The starting design was a 94-residue minibinder modelled against a DUF427 domain-containing protein from Aurantimonadaceae, which it met with a loop, a strand edge and one face of a helix. Every structure here was computed, and every binding outcome was inferred from those models without any measurement.

Target sequence: MTYASPAETRERITIEPSDRPVVVTFHDAVIASTKNSQILNEKGRDPVVYVPMGDVEMAFLEKTPKTTTCPFKGEASYWSISAEGAGAQDAIWAYESPREGVEAIAGHMAFDPRYFRVVVG

Starting binder: RELEIEIHIEPRGSYADVTFRVEFDGNVYAFRYILPDDGPDAPNDFELIGATGDDRAVPSEIPLVLVEFADRIRADPELRRRDVVIRARGELPR

Predicted structure:
């Protein structure tokens, strides 16, 4: 199977480690808190904060069958959240086997800003 | 190896719902792509929503061709706000 080459990926996407505090909330619940995020910048898009799974309250999350494909990052898997009597379907994603050039987001999750407040200090 | 592509852009208020219908090698594949008006895309990937054959056999290169069309649509605010159908052709990379 053929996706973008590593050179094409590096021209489109950069990923930078960050030690800035990140807090992710859903309604009144803190879902993630880290100082070890990865900031993904993609051509023509706003930056996306990726949080290590070890810093995420996984007990609130349920993996779903949804997948999507990025020709640069690979296949994304999705989770729904249920917390504080509220829920959001497929609102969290991760590239569990990211392609060459984006390996830094392996083991990290991102949060849909329609449902989550992501605060970077 | 040519792709015949039909692109349906459906405005949904704060985002556009974009469907790519791709005909390739006797099969039809449908992908959904969400294009927000403002702010970060989440997600910015292609979701396979239909195929005439085994969906495990869908060429993974198709999203690579589609991303160029998605980028052009993102860059054109007038196009993103209209309910339109566009027909185009693409070519799979080697």
């Amino acid at each position: 199977m053929t996706y973008a080459s590593p050179a094409e990926t590096r021209e489109r996407i950069t990923i930078e480690p960050s030690d800035r505090p990140v807090v992710v909330t859903f309604h009144d619940a803190v879902i993630a808190s880290t100082k070890n995020s990865q900031i993904l910048n993609e051509k023509g898009r706003d930056p996306v904060v990726y949080v290590p799974m070890g810093d995420v309250e996984m007990a609130f999350l349920e993996k779903t069958p949804k997948t999507t494909t990025c020709p640069f990052k690979g296949e994304a898997s999705y989770w729904s959240i249920s917390a504080e009597g509220a829920g959001a379907q497929d609102a969290i994603w991760a590239y569990e086997s990211p392609r060459e050039g984006v390996e830094a987001i392996a083991g990290h999750m991102a949060f849909d800003p329609r449902y989550f407040r992501v605060v970077v200090g | 190896r040519e792709l015949e592509i039909e692109i349906h852009i459906e405005p949904r208020g704060s985002y556009a719902d974009v469907t790519f219908r791709v005909e390739f090698d006797g099969n039809v594949y449908a992908f959904r792509y969400i294009l927000p008006d403002d702010g970060p895309d989440a997600p910015n990937d292609f979701e396979l929503i239909g195929a005439t054959g085994d969906d495990r056999a869908v060429p993974s290169e198709i999203p690579l061709v589609l991303v160029e069309f998605a980028d052009r649509i993102r860059a054109d605010p007038e196009l993103r706000r209209r309910d339109v159908v566009i027909r185009a052709r693409g070519e799979l990379p080697r």

The binder's loop placed Asn44 by the target's Glu42 and Arg45, and Asp45 by the target's Thr68 and Tyr95. Binder Phe46 paired backbones with target Thr69, while the helix ran from the target's N-terminus across its Pro71 and Phe72. Each round mutated the parent sequence, meaning the best binder so far.

Round 1 changed valine 67 to alanine, which was predicted to diminish binding. This helix residue had rested on the target's Pro71 and Phe72, and a lone methyl group may have been too small to cover them. The variant could not be placed reliably, and the parent stayed.

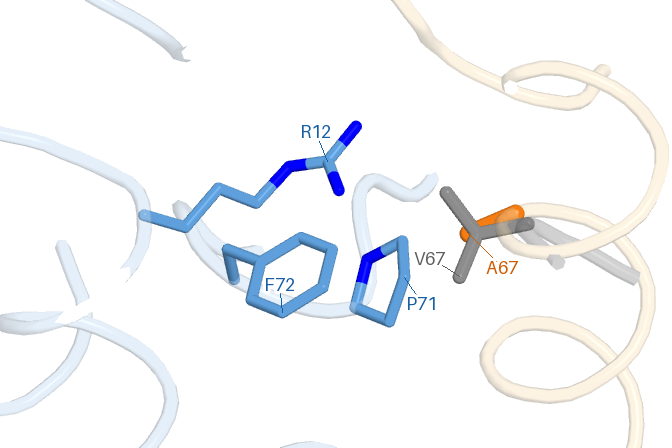
Valine 67 to alanine near target Arg12, Pro71 and Phe72, with the old side chain gray, the new one orange and target residues blue. Throughout, dashed lines are the polar contacts of just the one model drawn; some don't hold up in repeat predictions, and the text doesn't count them.

Round 2 combined aspartate 45 to serine, proline 63 to methionine and proline 93 to valine, for a predicted loss. Asp45 had hydrogen bonded to target Thr68 and Tyr95, Pro63 had lain against target Thr69 and Pro71, and Pro93 had no lasting contact. With no dependable model of the complex, the cause was unclear, and the set was dropped.

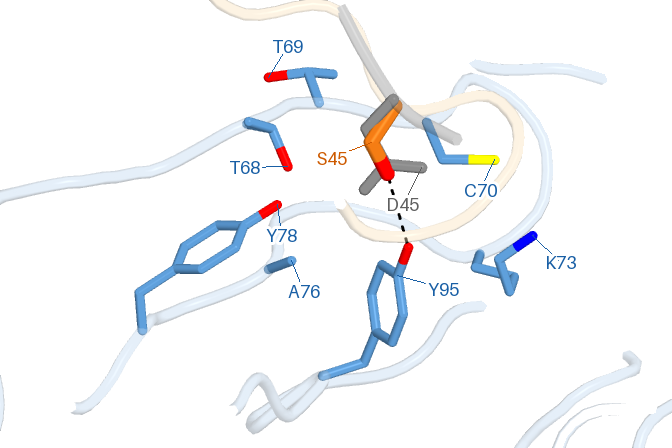
Aspartate 45 to serine beside target Thr68, Thr69, Cys70 and Tyr95.

In round 3, asparagine 44 to tyrosine was expected to reduce affinity sharply and was discarded. The small loop amide had hydrogen bonded to target Glu42 and leaned on target Arg45. A bulky ring probably did not fit that polar spot, though the variant's position was uncertain.

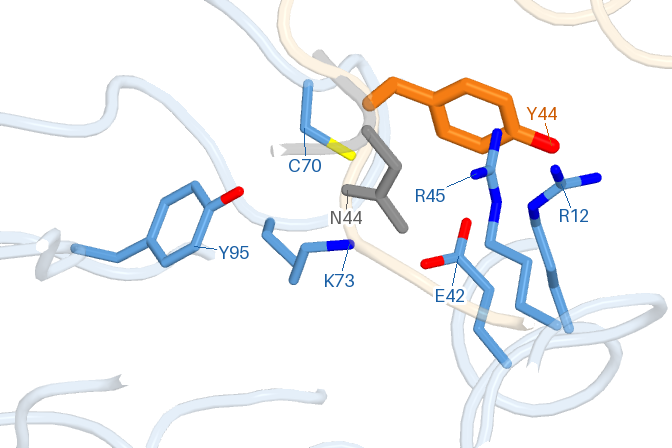
Asparagine 44 to tyrosine, overlaid on the earlier pose near target Glu42 and Arg45.

Glutamate 61 to glutamine, in round 4, left predicted binding about the same. Both side chains reached from the helix to target Thr2, suggesting that the charge mattered little. The parent was retained.

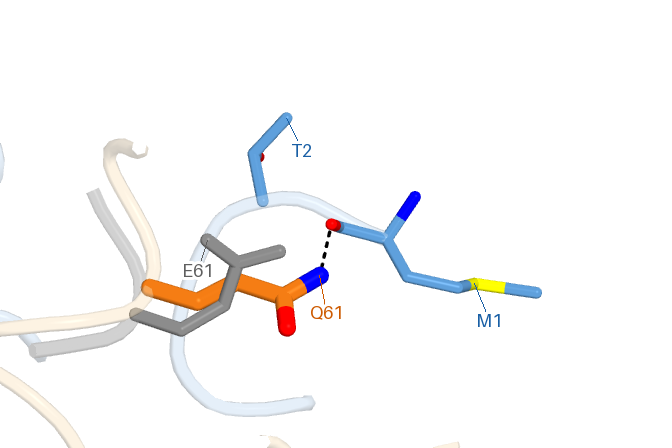
Glutamate 61 to glutamine by target Met1 and Thr2.

Round 5 paired phenylalanine 46 to tryptophan with glutamate 61 to serine, a large predicted loss that was not kept. Phe46 had joined the strand pairing and covered target Pro71, while Glu61 touched target Thr2. The larger indole may have crowded the pairing, but no convincing pose emerged and neither mutation was tested alone.

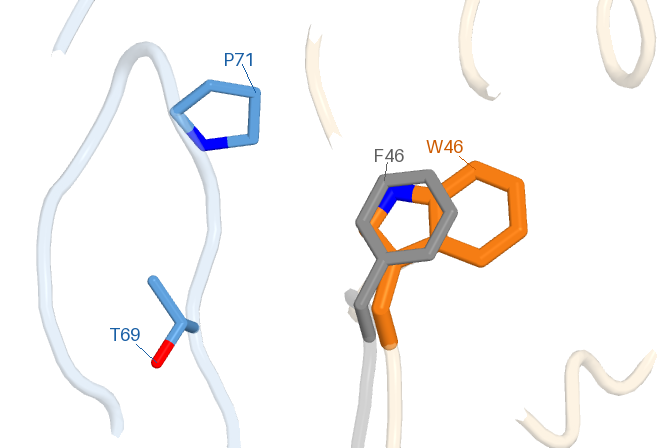
Phenylalanine 46 to tryptophan at target Thr69 and Pro71.

Round 6 brought aspartate 38 to glutamine, proline 59 to glutamine and proline 63 to methionine, together expected to enhance affinity. Positions 38 and 59 had no persistent target contact before or after, and Met63 covered target Thr69 and Pro71 as proline had. Removing two prolines may have steadied the helix, and methionine offers a flexible nonpolar surface, but the credit could not be divided. This became the parent sequence.

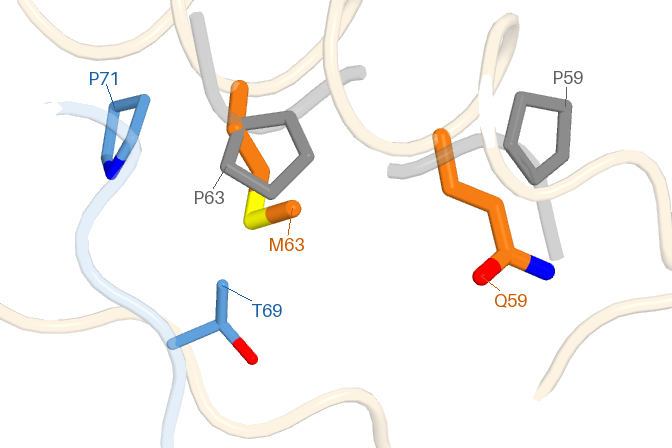
Proline 63 to methionine and proline 59 to glutamine, with target Thr69 and Pro71.

Phenylalanine 46 to histidine and arginine 74 to lysine came together in round 7 and were predicted to diminish binding greatly. The first put a more polar ring where phenylalanine had met target Pro71, and the second altered a helix residue lying against target Arg45. Either could have contributed, since the model gave no trustworthy placement. Both were dropped.

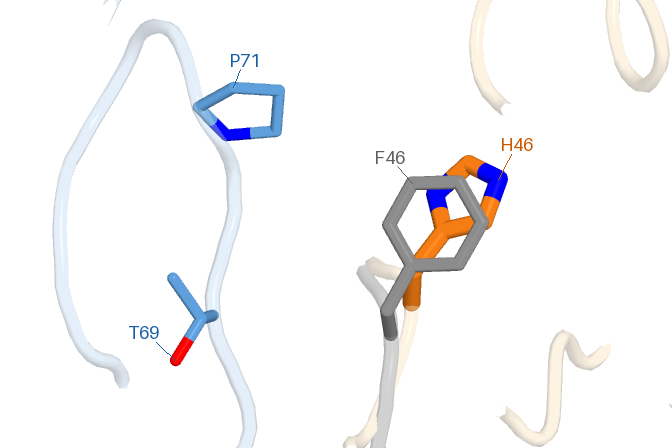
Phenylalanine 46 to histidine, overlaid on the earlier pose at target Thr69 and Pro71.

Round 8 tried proline 43 to leucine with aspartate 45 to leucine, and the predicted loss was steep. Pro43 had nestled against target Tyr78 and Trp93. Leucines would remove both its rigidity and Asp45's side-chain hydrogen bonds, possibly upsetting the loop. The binding mode was unresolved, and the parent stood.

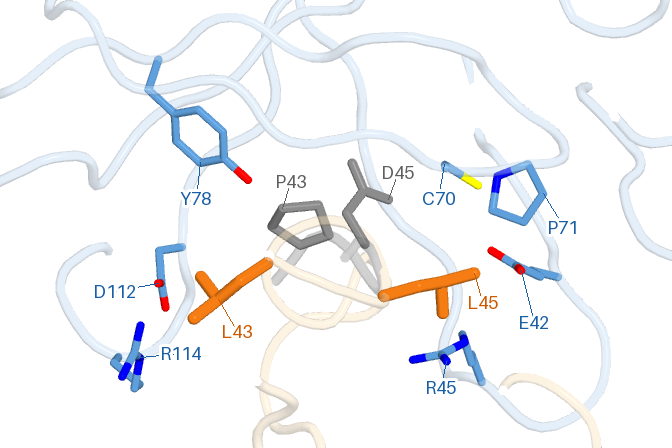
Aspartate 45 to leucine and proline 43 to leucine near target Cys70, Pro71 and Tyr78.

In round 9, serine 60 to alanine, glutamate 61 to tryptophan and leucine 64 to glutamine were expected to reduce affinity. Ala60 touched target Tyr3 but gave up serine's hydrogen bond to the target Thr2 backbone, and Trp61 lay on that threonine, which glutamate had only grazed. Gln64 kept leucine's neighbors, target Ala4 and Pro71, though an amide seems less suited to that nonpolar patch. None was carried forward.

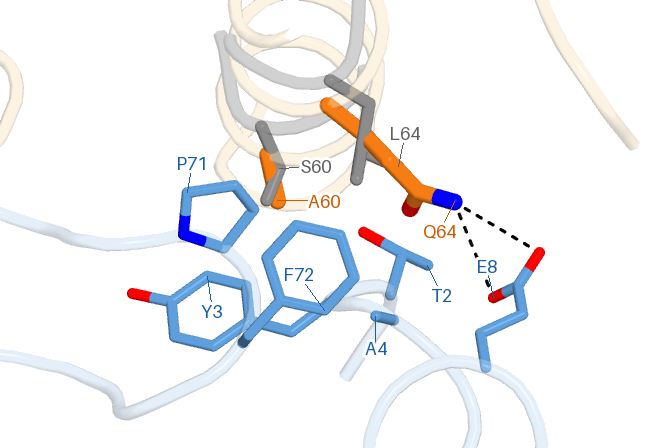
Leucine 64 to glutamine and serine 60 to alanine by target Thr2, Tyr3, Ala4 and Pro71.

Round 10 changed serine 60 to isoleucine, which was predicted to boost binding greatly. The hydrogen bond to target Thr2 gave way to packing against both Thr2 and Tyr3. Binder Arg56 also gained a hydrogen bond to target Thr69 and a salt bridge to target Glu75, so the branched hydrophobic side chain may have seated the whole helix better. It entered the parent sequence.

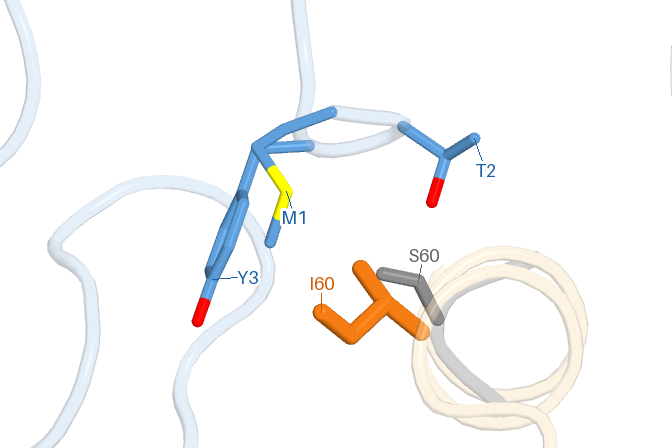
Serine 60 to isoleucine against target Met1, Thr2 and Tyr3.

Alanine 42 to glycine and aspartate 45 to serine gave a predicted gain in round 11, and both were kept. Position 42 still only brushed the target. Ser45 lost aspartate's bond to target Tyr95, kept the one to Thr68 and added bonds to the backbone of Thr69 and Cys70. Binder Gly39 and Asp41 formed new hydrogen bonds to target Asp46, suggesting that a more flexible, less bulky loop settled closer. Two of round 2's mutations had now appeared in improved designs, casting suspicion on its valine 93, although the backgrounds differed.

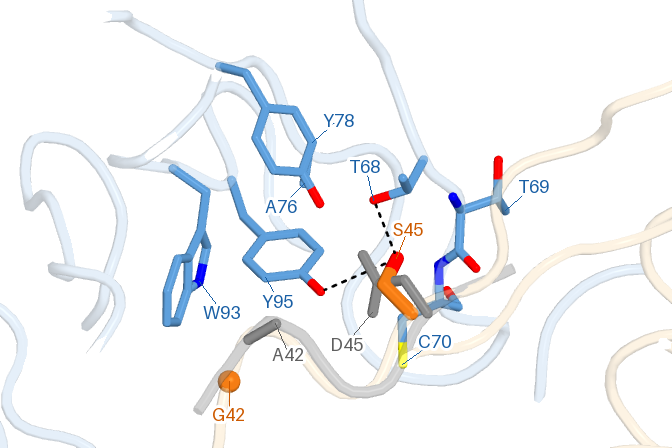
Aspartate 45 to serine and alanine 42 to glycine near target Thr68, Thr69, Cys70 and Trp93.

Round 12 combined phenylalanine 46 to valine, glutamate 47 to aspartate and arginine 74 to leucine, for a large predicted loss. Val46 no longer paired with target Thr69 or covered Pro71, the shorter Asp47 lost a salt bridge to target Lys66, and Leu74 lost one to target Asp46. Binder Tyr33 also let go of target Arg45. The damage was too widespread to assign, and the parent stayed.

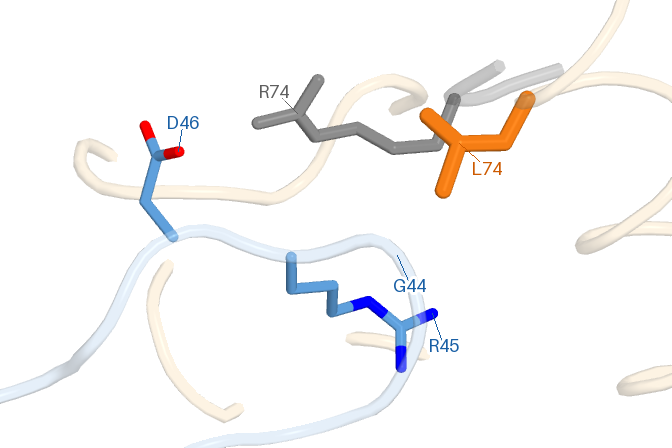
Arginine 74 to leucine beside target Gly44, Arg45 and Asp46.

Tyrosine 33 to tryptophan, in round 13, was expected to reduce affinity and was set aside. This strand residue had hydrogen bonded to target Arg45, which tryptophan scarcely reached. The loop's bonds to target Asp46 vanished too, so the tyrosine hydroxyl probably helped organize this region.

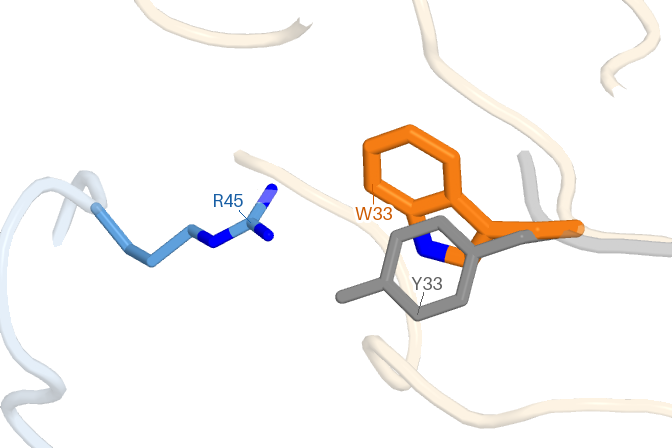
Tyrosine 33 to tryptophan next to target Arg45.

Round 14 took isoleucine 60 to alanine, a predicted loss. Alanine still touched target Thr2 and Tyr3, and binder Leu64 now reached that tyrosine, but binder Arg56 lost its bond to target Thr69. The extra bulk apparently helped position the helix, and isoleucine remained.

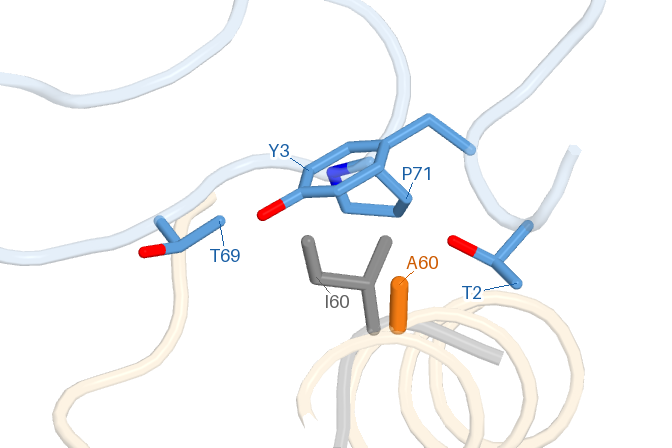
Isoleucine 60 to alanine with target Thr2, Tyr3, Thr69 and Pro71.

In round 15, phenylalanine 46 to glutamate, arginine 74 to methionine and arginine 94 to valine were predicted to diminish binding severely. Glu46 lost the strand pairing and the contact with target Pro71, while uncharged Met74 could not bridge to target Asp46. Val94 gave up only a faint contact with the target's N-terminus, making the other two likelier causes. All were discarded.

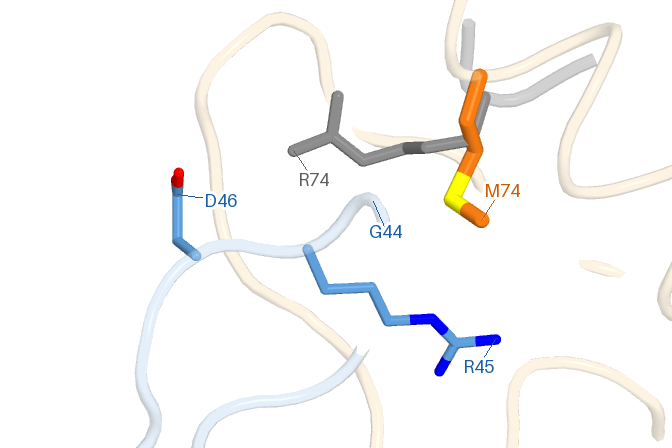
Arginine 74 to methionine near target Gly44, Arg45 and Asp46.

Round 16 made glutamate 47 to histidine and methionine 63 to valine, with a large predicted loss. His47 still touched target Lys66 but without the salt bridge, and Val63 reached target Pro71 but no longer Thr69. Binder Phe46 and Leu64 also slipped off target Pro71 and Phe72, respectively, suggesting a loosened hydrophobic cluster. The parent was unchanged.

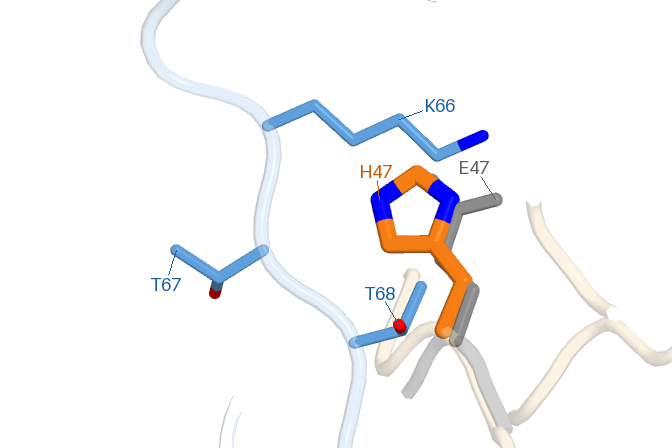
Glutamate 47 to histidine by target Lys66, Thr67 and Thr68.

Valine 67 to glutamine made little predicted difference in round 17 and was not adopted. Glutamine left target Pro71, stayed on Phe72 and reached Arg12, while binder Gly39 lost its bond to target Asp46. Given the earlier alanine result, this position may need bulk more than strict hydrophobicity.

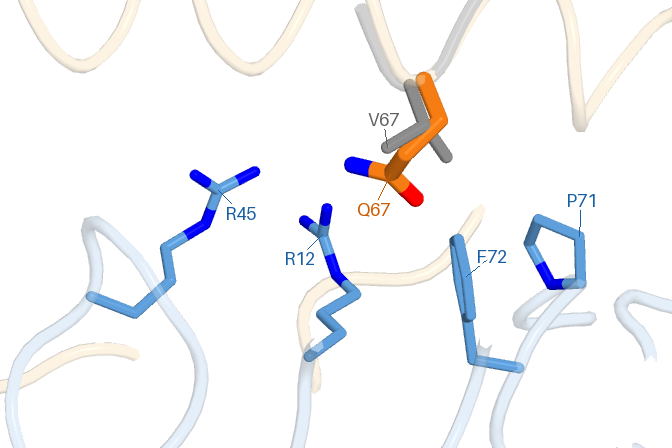
Valine 67 to glutamine among target Arg12, Arg45, Pro71 and Phe72.

Round 18 paired aspartate 41 to glutamate with glutamate 61 to glutamine, and expected affinity held roughly steady. Glu41 kept the bond to the backbone of target Asp46, along with the like-charge proximity. Gln61 moved from target Met1 to bond with the Thr2 backbone, to no evident benefit, so the parent stood.

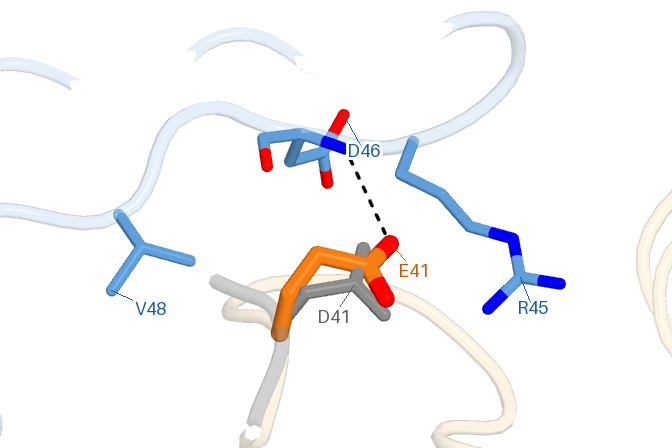
Aspartate 41 to glutamate at target Arg45, Asp46 and Val48.

In round 19, serine 45 to glycine left predicted binding essentially level. Serine's hydrogen bonds to target Thr68, Thr69 and Cys70 disappeared, as did binder Glu47's contact with target Thr68. The contacts did not explain this tolerance, but those bonds were apparently dispensable. Serine stayed.

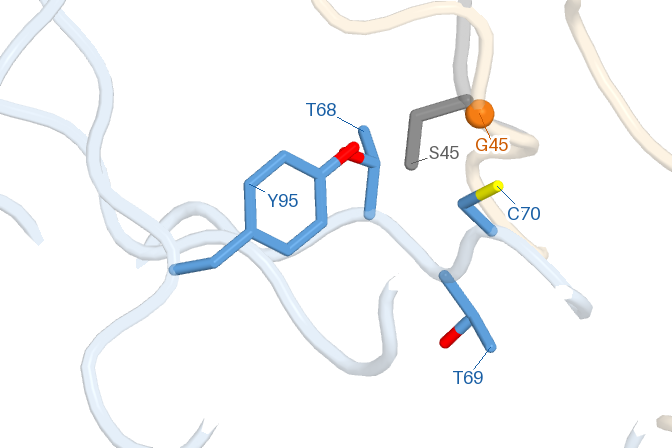
Serine 45 to glycine near target Thr68, Thr69, Cys70 and Tyr95.

The best design was the one from round 11, carrying Gln38, Gly42, Ser45, Gln59, Ile60 and Met63. It had a confidently modelled interface and was predicted to bind far better than the start.

Final binder: RELEIEIHIEPRGSYADVTFRVEFDGNVYAFRYILPDQGPDGPNSFELIGATGDDRAVQIEIMLVLVEFADRIRADPELRRRDVVIRARGELPR

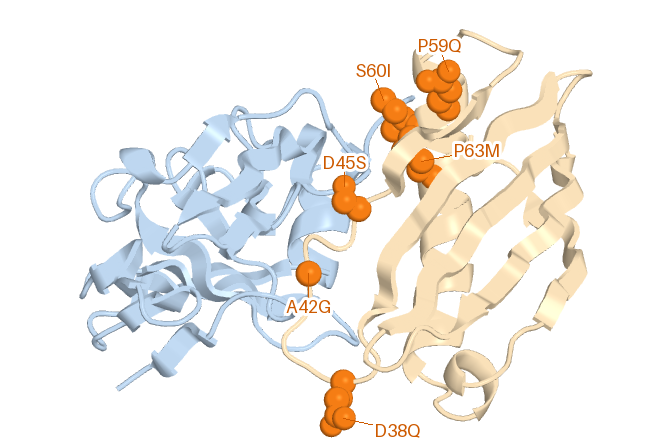
The final complex, with the target pale blue, the binder pale orange and side chains that differ from the start as orange spheres.

For this target, the predictions favored a binder that covers the patch around Pro71 and Phe72 with Phe46, Met63, Leu64 and a side chain larger than alanine at 67, while pairing its strand with target Thr69. Every replacement of Phe46 fared badly, though always alongside other mutations. The clearest single gain came from a bulky hydrophobe at binder position 60, against target Thr2 and Tyr3, where serine and alanine did less well.

Around that core, the models favored polar partners: binder Tyr33 for target Arg45 and binder Asn44 for target Glu42, with less direct support for binder Glu47 and Arg74 opposite target Lys66 and Asp46. Serine or glycine suited binder position 45, and conservative swaps at 41 and 61 mattered little. The predictions argued against larger aromatics at 33 and 44 and, more tentatively, against leucines at 43 and 45 or giving up those salt bridges.